The binder covers a two-part surface on its target, a bacterial antibiotic biosynthesis monooxygenase: a stretch of β-strand and the arginine-rich helices beside it. The binder is a 66-residue miniprotein. All structures and binding outcomes here come from computational prediction, not from measurement.

Target: MTGRTRVMLFVQAPEGERSTIEELYRQISGVLEGTPGLVRNELLHSCAKATDFVVLSEWESLESFRAWERGPVHRGKTLESLRQYTTGAAFYEVLAAYGCSPSRE

Starting binder: QNVEEREVTITKEVDGRTYTLTARGRYFRDGSFIFDLYLDYDENGVISEEELDAELEELQREFESQ

The predicted pose of the binder on its target:
Amino acid sequence: MTGRTRVMLFVQAPEGERSTIEELYRQISGVLEGTPGLVRNELLHSCAKATDFVVLSEWESLESFRAWERGPVHRGKTLESLRQYTTGAAFYEVLAAYGCSPSRE
Amino acid sequence: QNVEEREVTITKEVDGRTYTLTARGRYFRDGSFIFDLYLDYDENGVISEEELDAELEELQREFESQ
Repeated sequence: MTGRTRVMLFVQAPEGERSTIEELYRQISGVLEGTPGLVRNELLHSCAKATDFVVLSEWESLESFRAWERGPVHRGKTLESLRQYTTGAAFYEVLAAYGCSPSRE
Repeated sequence: QNVEEREVTITKEVDGRTYTLTARGRYFRDGSFIFDLYLDYDENGVISEEELDAELEELQREFESQ
């Protein structure tokens, strides 16, 4: 947990294009399977602004994200389609985490 | 003001032949950046993936130092 990197990719699209973002993300999630160092990836939609989305990922390290960024998946057409909607990014190191598992076992 | 784009092109020689790699980085207001990487050469076997990875890593470092 400590030392993991959270990557936020800020995405904006016109209100009528929400399903386009969801479909692009579905395609991206397919090519991300098995990525070394990728812990989690999520698509978030703003509760306040219908045009605003975040692709939120967690990586074992910033270096693992940068290595993936150099790789053939990121250079491919699937990720290229998202770039036109990307308006920002942010990078954070996880300093502490508390897990509240909802598991019902 | 909030987004700055930079493009860097590296020309390398391998066995007397020249190839070109191009990377575009986007810098954001908080100093973070992402790469929009693309290649400007024929992928039919001039450079290995390992060599390409090393060259692209060098480009990333150049963007980070700026």

At the outset, the binder's second and third strands meet target residues T86 to F91, and the third strand also forms backbone hydrogen bonds with target R66 and E69. The binder's helix faces target R66, R70 and R75. Each mutant is built on and compared with the parent sequence, meaning the best design so far. Mutations always refer to the binder.

## Mutant 1: E49K+L56I

The E49K+L56I mutant is predicted to show much weaker binding than the parent sequence. Both positions lie in the binder's helix, where E49 forms a salt bridge with target R75 and L56 rests against target R70. The mutant cannot be placed reliably on the target. Lysine may repel R75, and β-branched isoleucine suits a helix less well than leucine, so either could contribute.

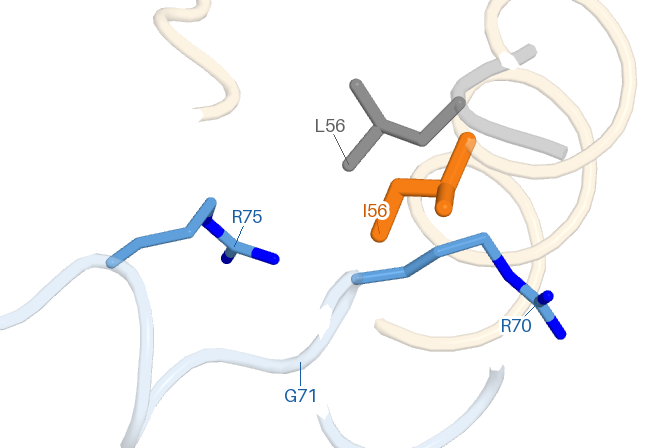
L56I overlaid on the earlier pose near target R70, G71 and R75, with the old side chain gray, the new one orange and target residues blue. Each close-up shows one of several predicted models, with close polar atoms joined by dashes; the text counts only contacts that most of the models share.

## Mutant 2: I34L

Against the target, the I34L mutant is predicted to perform better than the parent sequence. In the third strand, I34 only grazes its target neighbors, whereas leucine settles against target L9 and A89. Moving the branch one carbon outward probably fits this nonpolar spot better without adding bulk. Binder F35 also gains contact with target R70, while binder Q60 stops leaning on it. I34L is carried forward.

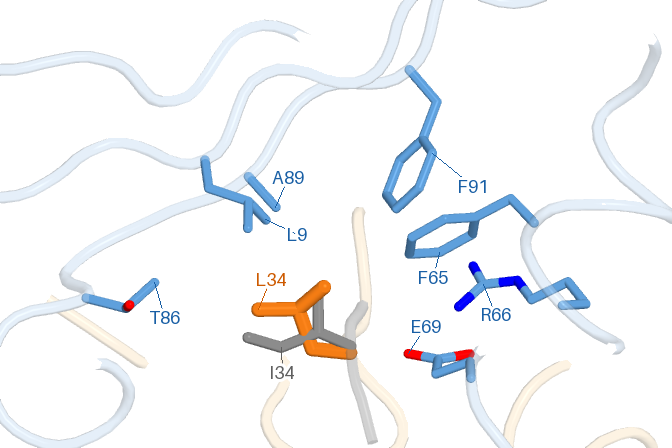
I34L among target L9, F65, R66, E69, T86, A89 and F91.

## Mutant 3: V8K+S32A

V8K+S32A, applied to this binder, is expected to yield a tighter binder. Position 8, in the first strand, has no lasting target contact with either side chain. In the third strand, S32 touches target F91 and hydrogen-bonds to the backbone of target A89; alanine gives up that bond but nestles against both residues. Binder Q60 regains its packing with target R70, and binder R26 loses a hydrogen bond to the target T86 backbone. A small nonpolar group plausibly suits position 32, though its effect is not isolated. Both mutations are kept.

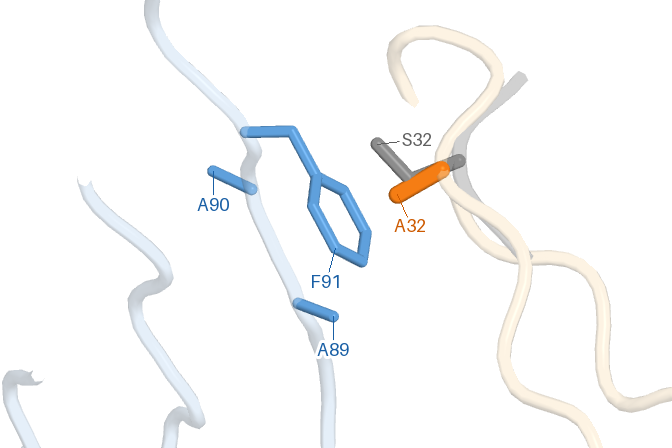
S32A beside target A89, A90 and F91.

## Mutant 4: Q1N+L39P+Q60E+S65A

Q1N+L39P+Q60E+S65A appears, in the prediction, to impair binding severely. No dependable pose emerges. In the parent sequence, helix residue Q60 hydrogen-bonds to target E69, R70 and the R66 backbone, and strand residue L39 contacts target R75. Glutamate cannot donate those hydrogen bonds that need an amide, and it brings negative charge near E69, while proline may distort the strand. Binder Q1 and S65 have little or no target contact to lose.

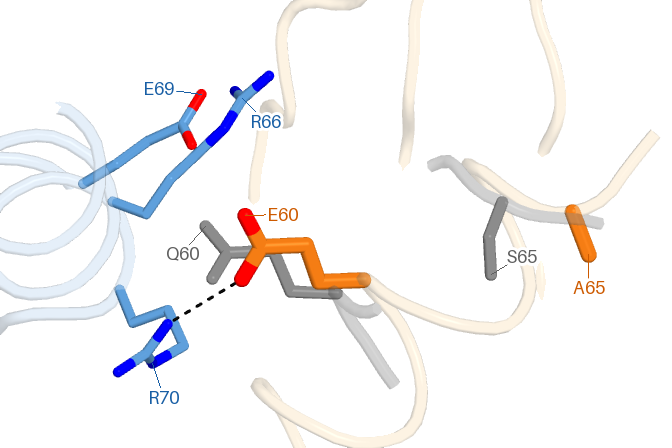
Q60E and S65A, with target R66, E69 and R70.

## Mutant 5: F28Y+A32V

The F28Y+A32V mutant is expected to bind much more weakly than the parent sequence. Tyrosine, in the second strand, preserves the contacts of F28 with target T87, G88 and A89. Valine loses alanine's fit against target A89 and F91 and merely brushes target R66. Farther along the third strand, binder D36, L37 and L39 lose packing with target R83, R70 and R75, respectively. Crowding at position 32 may shift the strand, although the added hydroxyl at 28 could also matter.

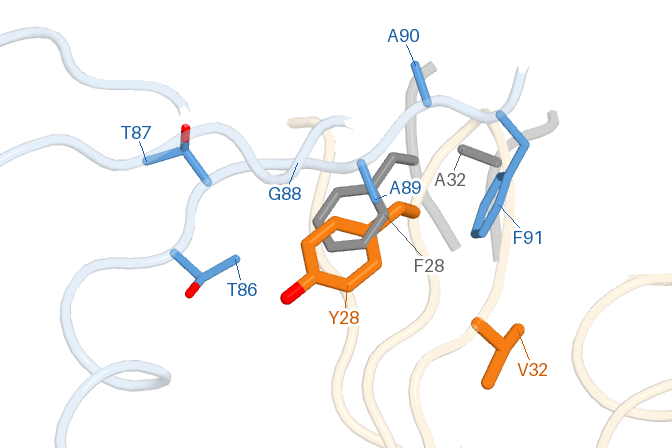
F28Y and A32V along target T86 to F91.

## Mutant 6: L34F

The L34F mutant performs far worse than the parent sequence in the prediction. Leucine fits against target L9 and A89, but with phenylalanine the binder has no convincing placement. Since this mutation stands alone, it suggests that hydrophobicity is not enough here: the space probably cannot hold a large, rigid ring.

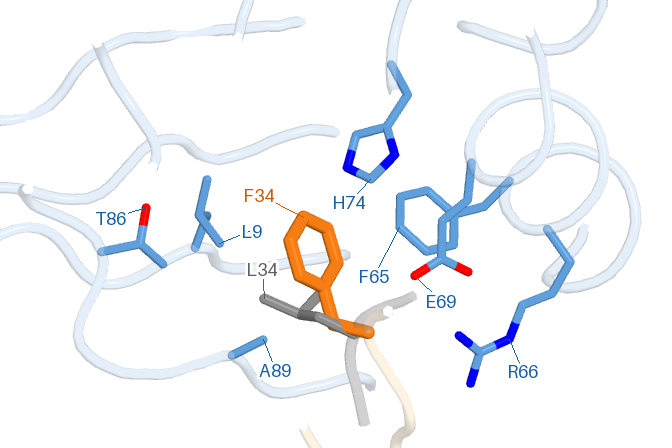
L34F among target L9, F65, R66, E69, H74, T86 and A89.

## Mutant 7: F33V+L52F

F33V+L52F is predicted to yield a much looser binder. Strand position 33 keeps its backbone hydrogen bond to target R66, but valine loses the side-chain contact that phenylalanine makes with that arginine. In the helix, the faint contact of L52 with target R75 disappears, and binder Q60 loses its bond to the R66 backbone. An aromatic face can lie flat against arginine, so its removal is a plausible cause.

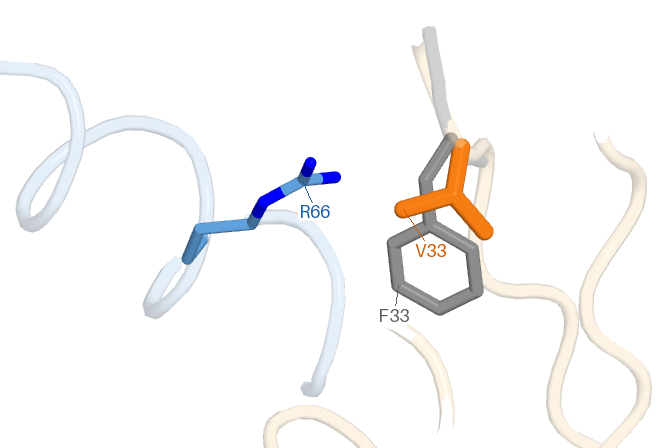
F33V next to target R66.

## Mutant 8: R26D+F33M+L52W+E57W

R26D+F33M+L52W+E57W appears to weaken modelled binding greatly. In the second strand, aspartate removes a like-charge pairing with target R83 but also loses the hydrogen bond from R26 to its backbone. M33 retains only the backbone bond to target R66. W52 makes no steady target contact, while W57 still lies against target R70. Binder E64 gains contact with R66, but binder A32, F35 and D36 lose packing with target F91, R70 and R83, respectively. The loss of the ring at 33 again coincides with a poor result, though no single cause can be separated out.

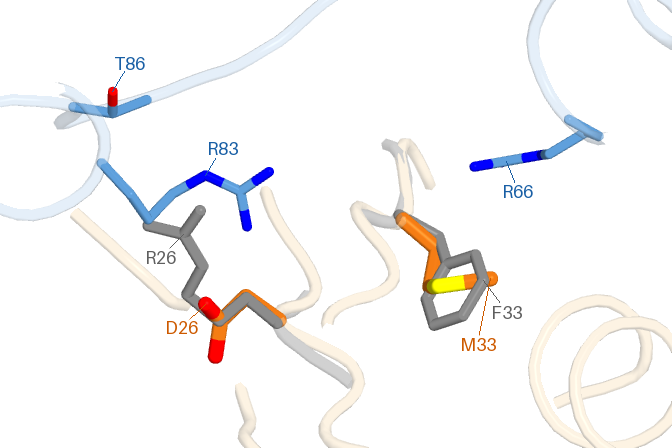
F33M and R26D, with target R66, R83 and T86.

## Mutant 9: Q1N+A32S+Y38D+F63L

The Q1N+A32S+Y38D+F63L mutant is expected to show weaker binding than the parent sequence. Serine restores the hydrogen bond to the target A89 backbone and still touches A89 and F91. Binder position 1 loses a marginal contact with target T87, and strand position 38 loses marginal contacts with target E80 and R83. Binder position 63 stays clear of the target. These small differences do not explain the decline.

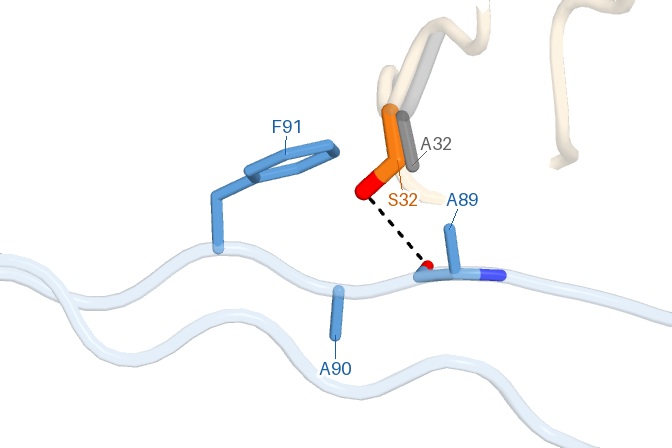
A32S beside target A89, A90 and F91.

## Mutant 10: R29W+Y38R+L39E+Q60A

Against the target, the R29W+Y38R+L39E+Q60A mutant is predicted to fare far worse than the parent sequence. Its position on the target becomes uncertain. Alanine cannot make the side-chain hydrogen bonds of Q60 to target R66, E69 and R70. Glutamate replaces the nonpolar contact of L39 with target R75, and R38 may put positive charge near target R83. Loop residue R29 has no regular target contact to begin with.

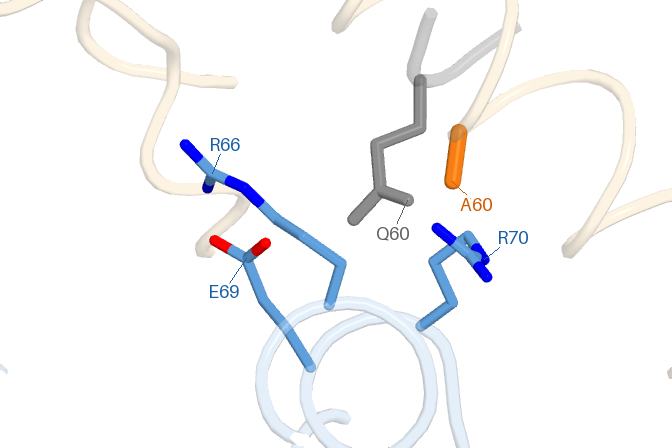
Q60A with target R66, E69 and R70.

## Mutant 11: F28R+L39V+D53L+E57I

F28R+L39V+D53L+E57I is computed to yield a much looser binder. The prediction offers no trustworthy arrangement of the complex. Arginine replaces the ring covering target T87 to A89, and valine shortens the side chain that reaches target R75. D53L and E57I strip helix acids from around target R70, including the D53 salt bridge. Losing either the ring or the charge complementarity could be costly.

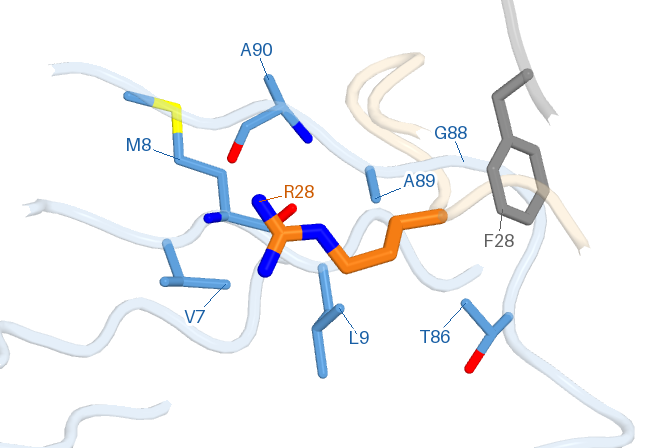
F28R overlaid on the earlier pose, near target V7 to L9, T86 and G88 to A90.

## Mutant 12: F28D+Y38E+L56G+Q60G

F28D+Y38E+L56G+Q60G appears to damage predicted binding badly. No clear binding mode remains. The mutations remove the F28 ring from the target strand, the L56 side chain from target R70, and the Q60 amide from target R66, E69 and R70; Y38 contributes only glancing contacts. Glycines may also loosen the binder's helix, so both fold and interface could suffer.

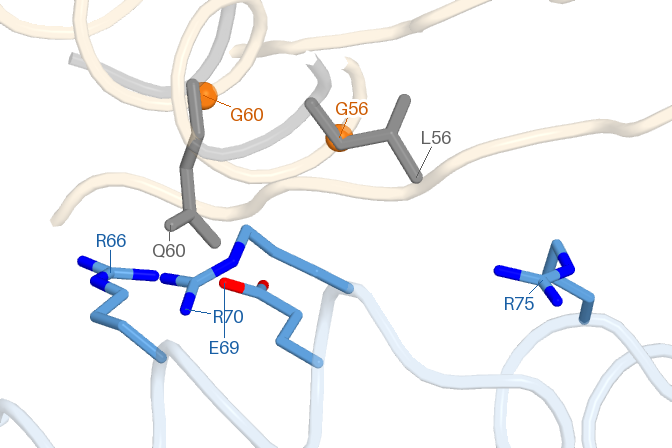
Q60G and L56G overlaid on the earlier pose, with target R66, E69, R70 and R75.

## Mutant 13: F28W

The F28W mutant is expected to show far weaker binding than the parent sequence. Phenylalanine lies across target T87, G88 and A89, and tryptophan alone is enough to leave the pose unresolved. Glycine's lack of a side chain lets a ring approach the backbone closely, but the wider indole probably does not fit the same space.

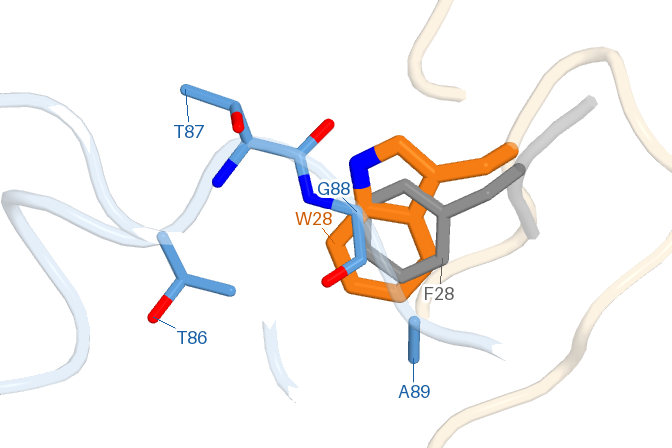
F28W beside target T86 to A89.

## Mutant 14: A32L+L34Y+F35T+Q60G

The A32L+L34Y+F35T+Q60G mutant performs much worse than the parent sequence in the modelling. It finds no reliable place on the target. Larger side chains enter both close-fitting positions near target A89. Threonine could keep the backbone bond of F35 to target E69, but lacks the ring that contacts target E69 and R70. Glycine removes the Q60 side-chain hydrogen bonds. Any of these could contribute.

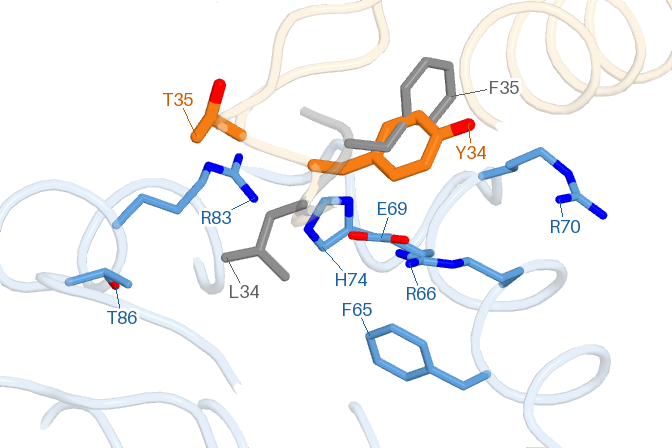
L34Y and F35T among target F65, R66, E69, R70, H74, R83 and T86.

## Mutant 15: F28A+D36N

F28A+D36N is predicted to produce a far looser binder. The docking is again uncertain. Alanine is probably too small to cover target T87 to A89. In the third strand, asparagine keeps roughly the shape of D36 but lacks the charge for its salt bridge with target R83. The two losses cannot be weighed separately.

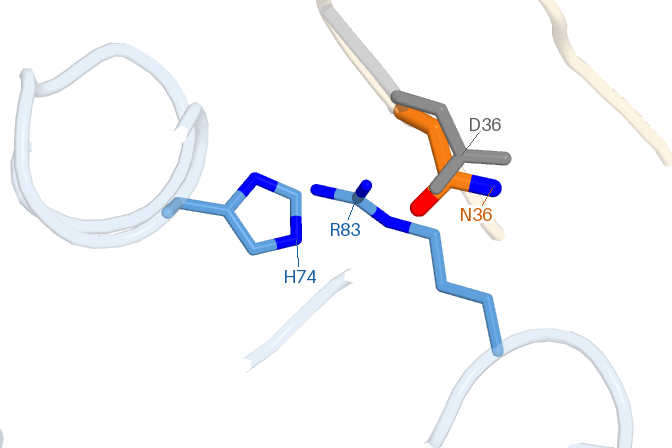
D36N overlaid on the earlier pose, with target H74 and R83.

## Mutant 16: Q1N+D30N+L39V+A54K

Q1N+D30N+L39V+A54K appears to improve predicted binding. Loop residue D30 has no steady target contact, but N30 hydrogen-bonds to the backbone of target A89, perhaps because its amide can donate where a carboxylate cannot. N1 still only brushes target T87, V39 has less contact with target R75 than leucine does, and helix residue K54 stays off the target. The new bond is an attractive but unproven explanation. All four mutations pass into the parent sequence.

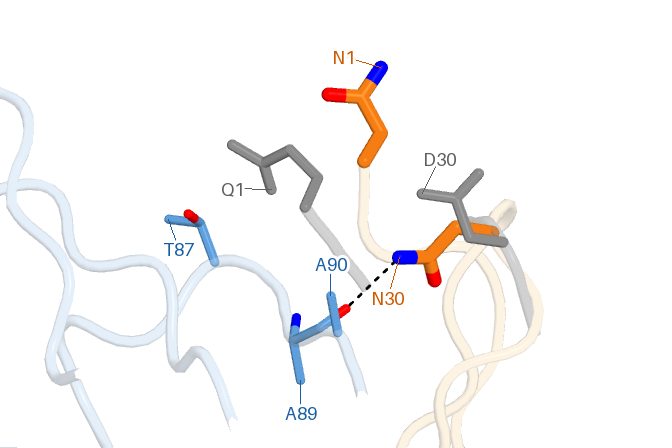
Q1N and D30N near target T87, A89 and A90.

## Mutant 17: E57K

The E57K mutant is predicted to bind about as well as the parent sequence. In the helix, E57 forms a salt bridge with target R70 but sits near the acidic target E63. Lysine still lies against R70, now with a like charge, and removes the pairing of acids. The electrostatic gain and loss may roughly cancel. The parent sequence keeps E57.

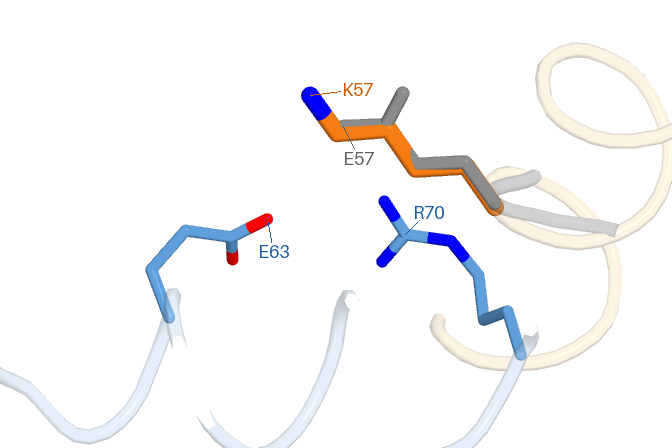
E57K with target E63 and R70.

## Mutant 18: Y19F+F28P+A32L+L34F

Against the target, the Y19F+F28P+A32L+L34F mutant is predicted to perform far worse than the parent sequence. No credible pose is found. Y19, in the second strand, makes no lasting target contact, but the other positions all meet target A89. Proline removes the F28 ring and may disrupt its strand, leucine may crowd position 32, and L34F is already highly unfavorable by itself.

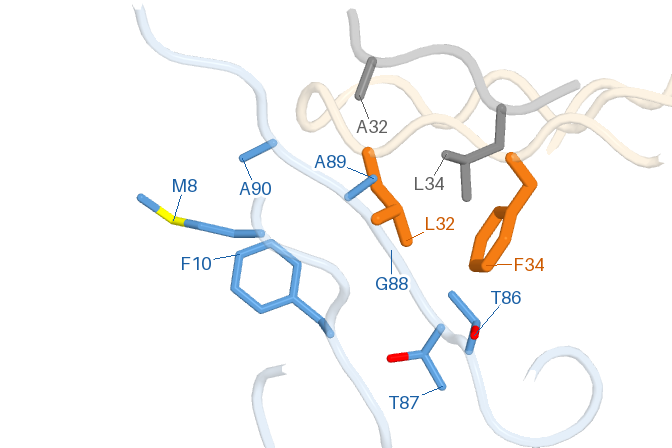
L34F and A32L overlaid on the earlier pose, near target M8, F10 and T86 to A90.

## What the target wants from a binder

The best design overall is mutant 16, which carries Q1N+V8K+D30N+S32A+I34L+L39V+A54K relative to the start. It is predicted to bind far better than the starting binder, and its interface is modelled with confidence.

Final binder: NNVEEREKTITKEVDGRTYTLTARGRYFRNGAFLFDLYVDYDENGVISEEELDKELEELQREFESQ

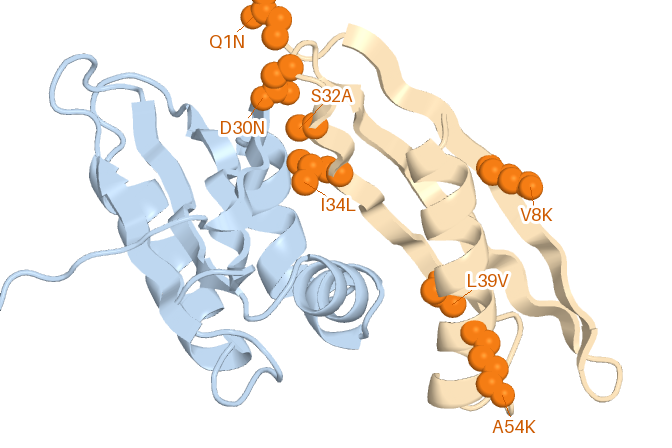
The final complex, with the target pale blue, the binder pale orange and side chains that differ from the start as orange spheres.

Around target L9 and T87 to F91, the predictions favor closely sized nonpolar side chains: phenylalanine at binder position 28, alanine at 32 and leucine at 34. The evidence is cleanest at 28 and 34, where single mutations are compared. An asparagine at 30 adds a hydrogen bond to the target A89 backbone.

Along the target's helices, the favored designs keep binder F33 and F35, which provide backbone hydrogen bonds and ring contacts to target R66 and E69, and the Q60 amide, which links target R66, E69 and R70. Binder L37 and L56 supply nonpolar contact with target R70. Binder acids answer the target's arginines: D36 pairs with R83, E49 with R75, D53 with R70 and E64 with R66. Support for these positions comes from the modelled contacts and combined mutations, so their individual importance is less certain. Position 57 accepts either glutamate or lysine, and 39 can hold valine.

The predictions argue most directly against tryptophan at 28 and phenylalanine at 34. More tentatively, they disfavor enlarging 32, removing the rings at 28, 33 or 35, replacing Q60, and neutralizing or reversing the acids at 36, 49 and 53.